Student: The target is a bacterial DUF6922 domain-containing protein, or possibly one domain of it: MQLSNTAFWDVDMAKMDEDQHADFIIARVFQYGLMSDIKAVIKHYDAQTINQALKNYRGLNRQTVNFAKVLGYL

The starting binder is an antibody Fv: VH: EVKLEESGAELVRPGASVTLSCAASGYSFTDFNIHWVKQPPVGGLEWIGTLSPSTGNTAYNQNFKGRATLTADKSSSTAYMELRSLTSEDSAVYYCTRPYLSRVSSHYTPAIAYWGQGTSVTVSS VL: DIQMTQSPSSLSASLGGKVTITCQSSQDVNLNLGWYQHKPGKGPRLLIHYADTLQPDIPSRFSGSGSGRDYSFSISNLEPEDTATYYCLQNDQPPLTFGAGTKLELK

Where do they meet?

Tutor: The site spans the target's loop from Trp9 to Asp12, the stretch from Lys15 to Tyr32, and the segment from Asn56 to Asn61. Antibody residues carry HC or LC, for heavy or light chain, and are numbered sequentially along each; residues without a prefix are the target's. Every structure and binding effect we discuss is computed, not measured.

Student: What happens with LC Thr53→Trp in CDR-L2 and LC Asp92→Ile in CDR-L3?

Tutor: By the model, this mutant is less likely to bind, so the starting design remains the current lead. LC Thr53 only grazes Arg58, and tryptophan finds no lasting partner. LC Asp92 hydrogen-bonds to Tyr32 through side chain and backbone, whereas isoleucine merely brushes Trp9 and Tyr32. Losing those bonds may be the cost, though the swaps aren't separated.

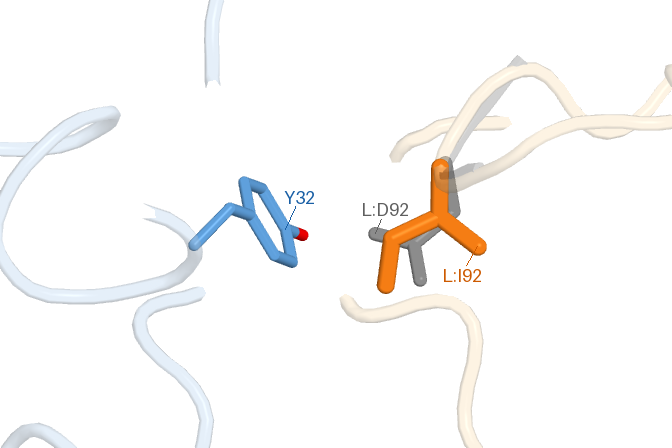
LC Asp92→Ile beside Tyr32, with the old side chain gray, the new one orange and target residues blue. In every panel, a dashed line is a polar contact in that particular model; some don't hold up in repeat predictions, and the text doesn't count them.

Student: And HC Ser54→Phe in CDR-H2 with HC Tyr108→Glu in CDR-H3?

Tutor: Binding becomes far less likely, and the model cannot place the mutant reliably. In the current lead, HC Ser54 hydrogen-bonds to Asp12, while HC Tyr108 bonds to Gln20 and lies against it and His21. Phenylalanine lacks the hydroxyl, and glutamate trades a ring for a negative charge near Asp23. Either could be responsible.

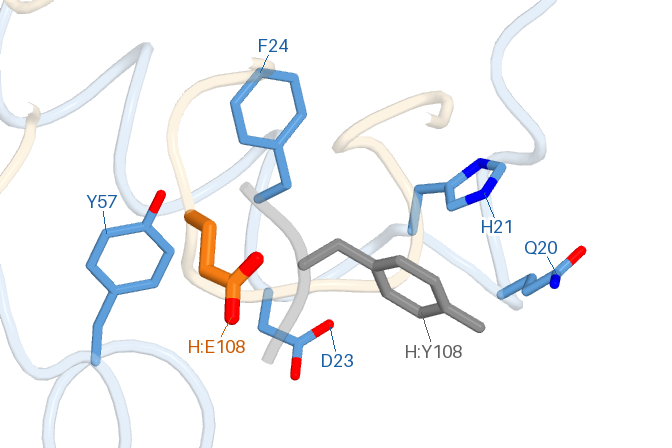
HC Tyr108→Glu, laid onto the earlier pose, with Gln20, His21, Asp23, Phe24 and Tyr57.

Student: How about LC Pro94→Asn alone, in CDR-L3?

Tutor: The model makes that much less likely to bind. LC Pro94 rests against Trp9, and with asparagine no dependable complex emerges. Proline offers the indole a nonpolar ring and stiffens its own loop; a flexible, polar residue plausibly gives up both.

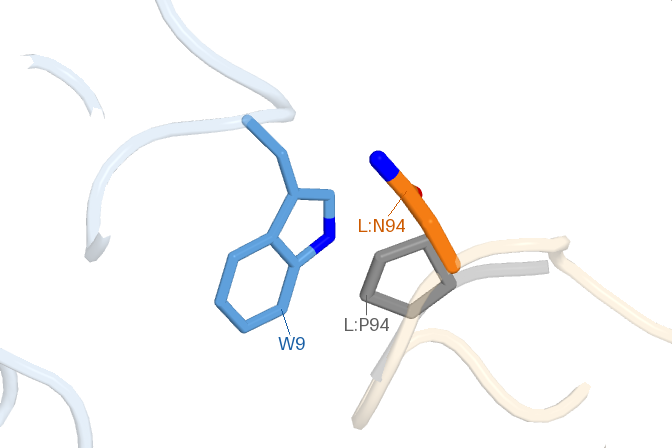
LC Pro94→Asn next to Trp9.

Student: What do HC Asp31→Glu and HC Phe32→His do in CDR-H1?

Tutor: This mutant is more likely to bind, by the model, and becomes the current lead. HC Asp31 touches Lys15, and glutamate adds a salt bridge to it. HC Phe32 hardly reaches Asp12, whereas histidine settles against Lys15. LC Leu96 also picks up Trp9. Better engagement of the lysine may explain the gain, but neither swap can claim it alone.

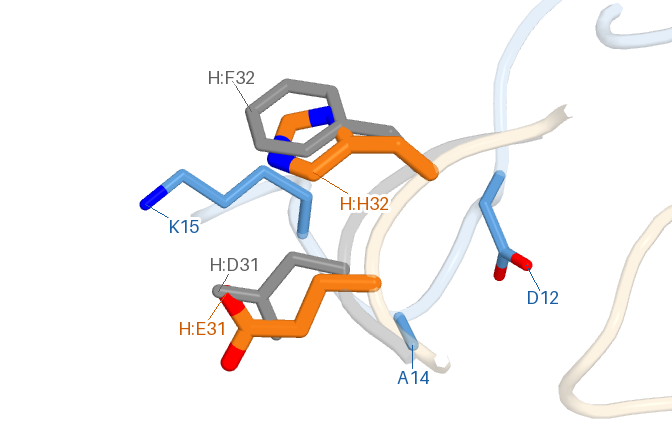
HC Asp31→Glu and HC Phe32→His with Asp12, Ala14 and Lys15.

Student: From there, what about HC His107→Phe in CDR-H3?

Tutor: Its predicted chance of binding drops sharply. HC His107 sits against Asp23 and Tyr57 and hydrogen-bonds to the backbone of Arg58. Phenylalanine touches all of them, but its ring cannot make that bond. Neighboring HC Ser106 loses its bond to the Asn56 backbone too. Filling the space seems insufficient without the polar atoms.

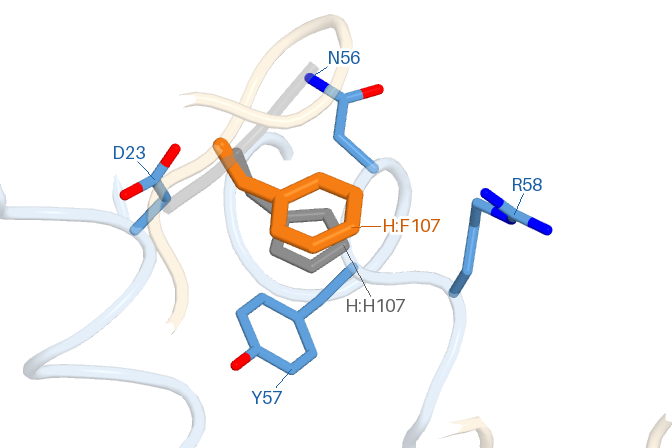
HC His107→Phe among Asp23, Asn56, Tyr57 and Arg58.

Student: Suppose HC Glu31→Asp comes with HC Asn33→Pro, also in CDR-H1.

Tutor: Then the antibody is far less likely to bind, the model says. Aspartate keeps the Lys15 salt bridge here, so suspicion falls on proline. It still touches Asp10 and Val11 but lacks HC Asn33's hydrogen bond to the Asp12 backbone, and HC His35 loses its bond to the Asp10 backbone. The target's loop appears to need polar partners for its main chain.

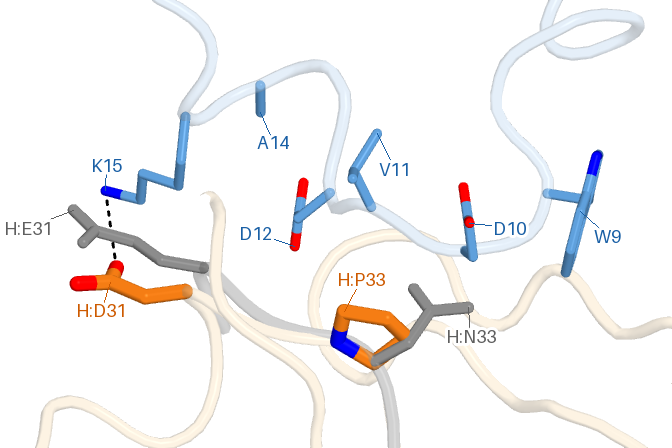
HC Asn33→Pro and HC Glu31→Asp with Trp9 through Asp12, Ala14 and Lys15.

Student: What about HC Arg103→Leu in CDR-H3 plus LC Asn30→Asp in CDR-L1?

Tutor: Much less likely to bind, by the model, which finds no convincing placement. In the current lead, HC Arg103 forms a salt bridge with Asp23, something leucine cannot do. LC Asn30 lies against Gly59 and Asn61, where aspartate would bring a charge with no obvious partner. The blame could fall on either.

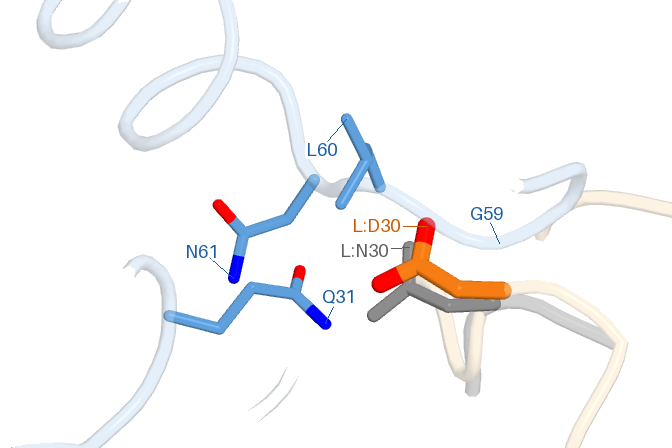
LC Asn30→Asp near Gln31, Gly59, Leu60 and Asn61.

Student: And HC Leu101→Val in CDR-H3 together with LC Pro94→Asn?

Tutor: The model rates binding far less likely, again with an uncertain pose. HC Leu101 nestles against His21 and Phe24, which shorter valine might struggle to reach. But the LC swap, which removes the proline beside Trp9, is already very damaging alone, so we learn little about valine.

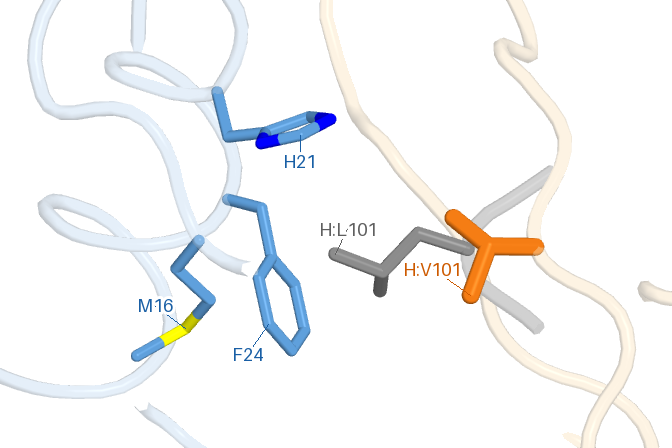
HC Leu101→Val, laid onto the earlier pose, with Met16, His21 and Phe24.

Student: How does LC Asn30→Tyr fare with LC Asp92→Ser?

Tutor: It is less likely to bind than the current lead, in the model's view. Tyrosine keeps the contacts with Gly59 and Asn61 and adds Leu60. Serine bonds to Tyr32 through its backbone, without the side-chain bond aspartate makes. Both mutants that remove LC Asp92 lose ground, suggesting its carboxylate helps, although each carries another swap.

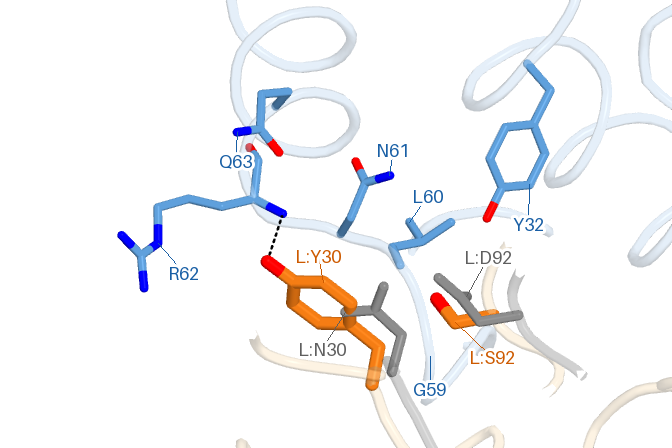
LC Asn30→Tyr and LC Asp92→Ser with Tyr32 and Gly59 through Gln63.

Student: What of HC His107→Asn with LC Leu96→Ser in CDR-L3?

Tutor: The predicted likelihood of binding falls steeply. Asparagine keeps only Tyr57, losing Asp23 and the Arg58 backbone bond, and HC Ser106 again lets go of Asn56. Serine gives up leucine's contact with Trp9, though LC Asn91 gains a hydrogen bond there. Taken with the phenylalanine result, this suggests HC position 107 needs both histidine's ring and its polarity, though the LC swap may contribute.

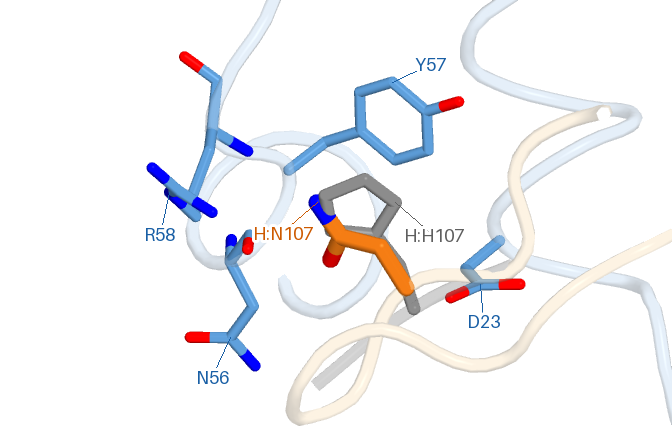
HC His107→Asn with Asp23, Asn56, Tyr57 and Arg58.

Student: And HC Pro110→Val, in CDR-H3?

Tutor: By the model, that mutant is more likely to bind, and it takes over as the current lead. Proline touches Val11 and Phe24; valine keeps both and reaches Asp10. HC Tyr108 now meets Phe24, and framework residue HC Trp47 meets Trp9. A branched nonpolar side chain, perhaps helped by a freer backbone, seems to fit this hydrophobic patch more snugly.

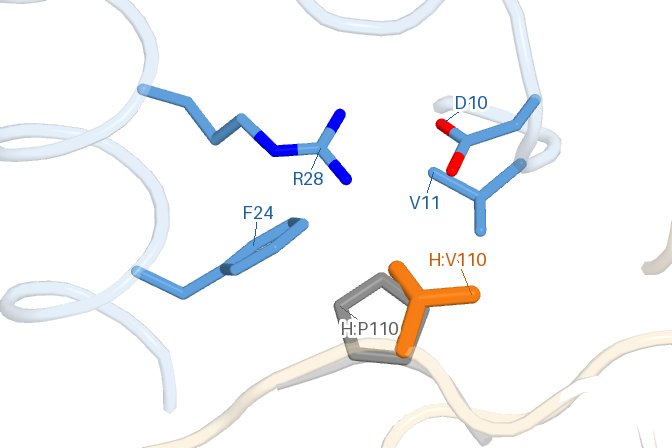
HC Pro110→Val with Asp10, Val11, Phe24 and Arg28.

Student: What does LC Asp52→Val do in CDR-L2?

Tutor: It leaves the antibody much less likely to bind, according to the model. Aspartate forms a salt bridge with Arg58, which valine scarcely touches, and HC Trp47 slips off Trp9. Since this is a lone swap, it is good evidence that the arginine wants an opposite charge here.

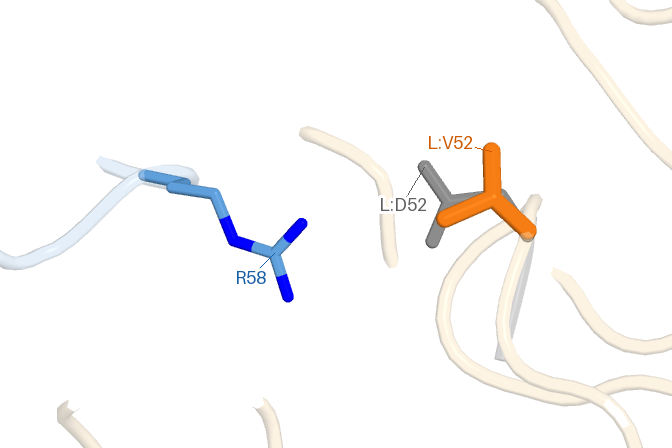
LC Asp52→Val beside Arg58.

Student: How about HC Leu101→Ile with HC Tyr108→Leu?

Tutor: Binding is less likely for this pair, by the model. Isoleucine keeps His21 but loses Phe24. HC Tyr108 hydrogen-bonds to Gln20, lies against Gln20, His21 and Phe24, and bonds through its backbone to Asp23 and Tyr57; leucine retains only His21. Both positions stay hydrophobic, so shape and hydrogen bonding probably matter too.

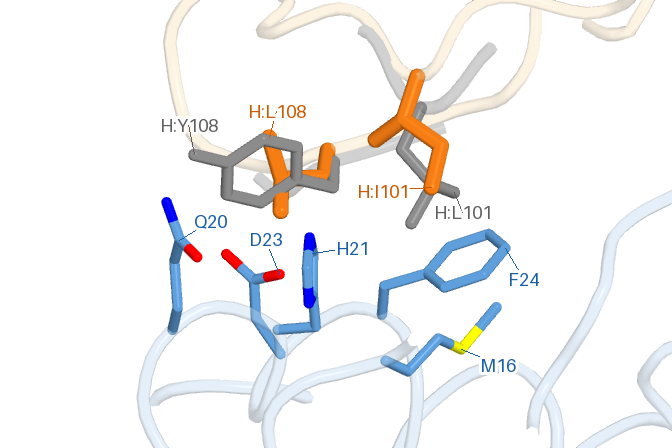
HC Tyr108→Leu and HC Leu101→Ile with Met16, Gln20, His21, Asp23 and Phe24.

Student: And HC Thr109→Tyr, in the same loop?

Tutor: The model finds this mutant far less likely to bind. Threonine only skims Phe24 and Tyr57, while tyrosine presses on Tyr57 and bonds to the Arg58 backbone. However, HC His107 loses its own bond there and shifts toward Ala53 and Asn56. The HC Arg103 bridge to Asp23 and the HC Ser106 bond to Asn56 also go. The bulky ring apparently wins contacts by displacing its neighbors.

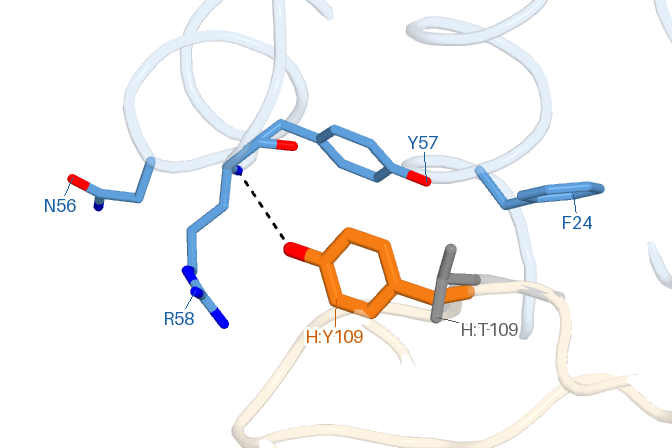
HC Thr109→Tyr with Phe24, Asn56, Tyr57 and Arg58.

Student: What happens with LC Tyr50→Asp in CDR-L2?

Tutor: The modelled chance of binding goes down. Tyrosine lies along Arg58 and hydrogen-bonds to the Gly59 backbone. Aspartate instead makes a salt bridge and a backbone hydrogen bond with Arg58, while HC Trp47 and LC Leu96 lose Trp9 and HC Tyr108 loses Phe24. With LC Asp52 already supplying a charge, the ring may be worth more than another acid.

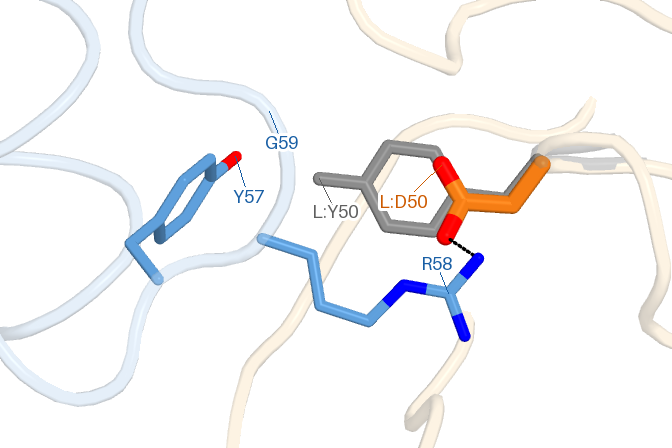
LC Tyr50→Asp with Tyr57, Arg58 and Gly59.

Student: What about LC Gln93→Leu and LC Leu96→Ala, both in CDR-L3?

Tutor: Together they make binding more likely, by the model, and this mutant is now the current lead. Glutamine just brushes Trp9, whereas leucine rests on Tyr32. Alanine largely releases Trp9, but LC Asn91 moves against it, LC Asp92 adds packing on Tyr32, and HC Leu101 reaches Met16. The loop may sit better around these aromatic residues, though the swaps share the credit.

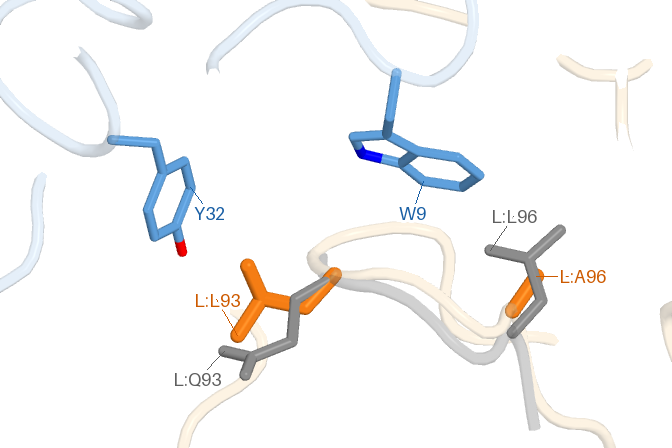
LC Gln93→Leu and LC Leu96→Ala with Trp9 and Tyr32.

Student: And LC Pro94→Thr?

Tutor: That one is less likely to bind, by the model. Threonine touches Trp9 as proline does, and HC His32 and HC Asn33 gain contacts with Lys15 and Asp12, so the contacts don't explain the decline. Proline's rigidity may matter, which would also fit the larger loss with asparagine.

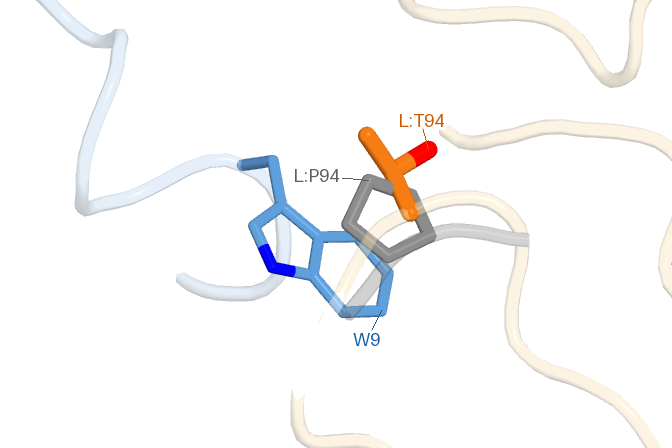
LC Pro94→Thr next to Trp9.

Student: So which design is best overall?

Tutor: The one carrying HC Asp31→Glu, HC Phe32→His, HC Pro110→Val, LC Gln93→Leu and LC Leu96→Ala. The model is confident in its interface and finds it far more likely to bind than the start.

Its sequence is: VH: EVKLEESGAELVRPGASVTLSCAASGYSFTEHNIHWVKQPPVGGLEWIGTLSPSTGNTAYNQNFKGRATLTADKSSSTAYMELRSLTSEDSAVYYCTRPYLSRVSSHYTVAIAYWGQGTSVTVSS VL: DIQMTQSPSSLSASLGGKVTITCQSSQDVNLNLGWYQHKPGKGPRLLIHYADTLQPDIPSRFSGSGSGRDYSFSISNLEPEDTATYYCLQNDLPPATFGAGTKLELK

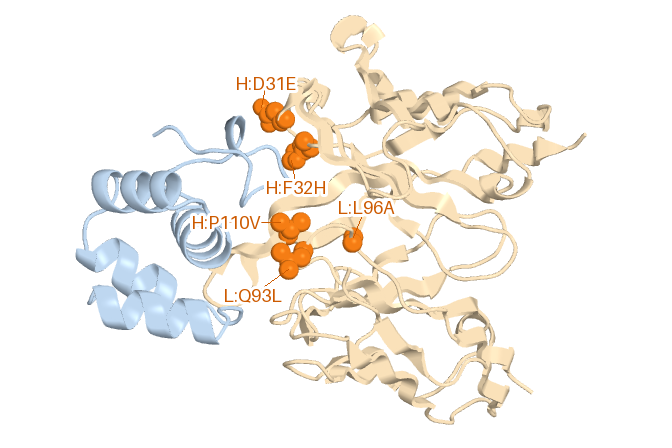
The whole final complex, with the target pale blue, the binder pale orange and side chains that differ from the start as orange spheres.

Student: What does this target want from a binder?

Tutor: The predictions favor nonpolar packing surrounded by well-placed polar partners. HC Leu101 and HC Val110 cover the surface around Val11, Met16, His21 and Phe24, alongside the ring and hydroxyl of HC Tyr108. Trp9 suits rigid LC Pro94, and Tyr32 suits LC Asp92's hydrogen bond with nonpolar LC Leu93 beside it.

Arg58 favors an acid at LC position 52, an aromatic ring at LC position 50, and HC His107 bonding to its backbone. Asp23 pairs with positive HC Arg103. The loop from Asp10 to Asp12 takes hydrogen bonds from HC Asn33, HC His35, HC Ser52 and HC Ser54. The Lys15 contacts look less essential, as they do not persist in the final design.

The predictions argue against replacing these polar partners with hydrophobic side chains, removing LC Pro94, or putting bulk at HC position 109. A new contact can cost more than it gains when it disturbs those already in place.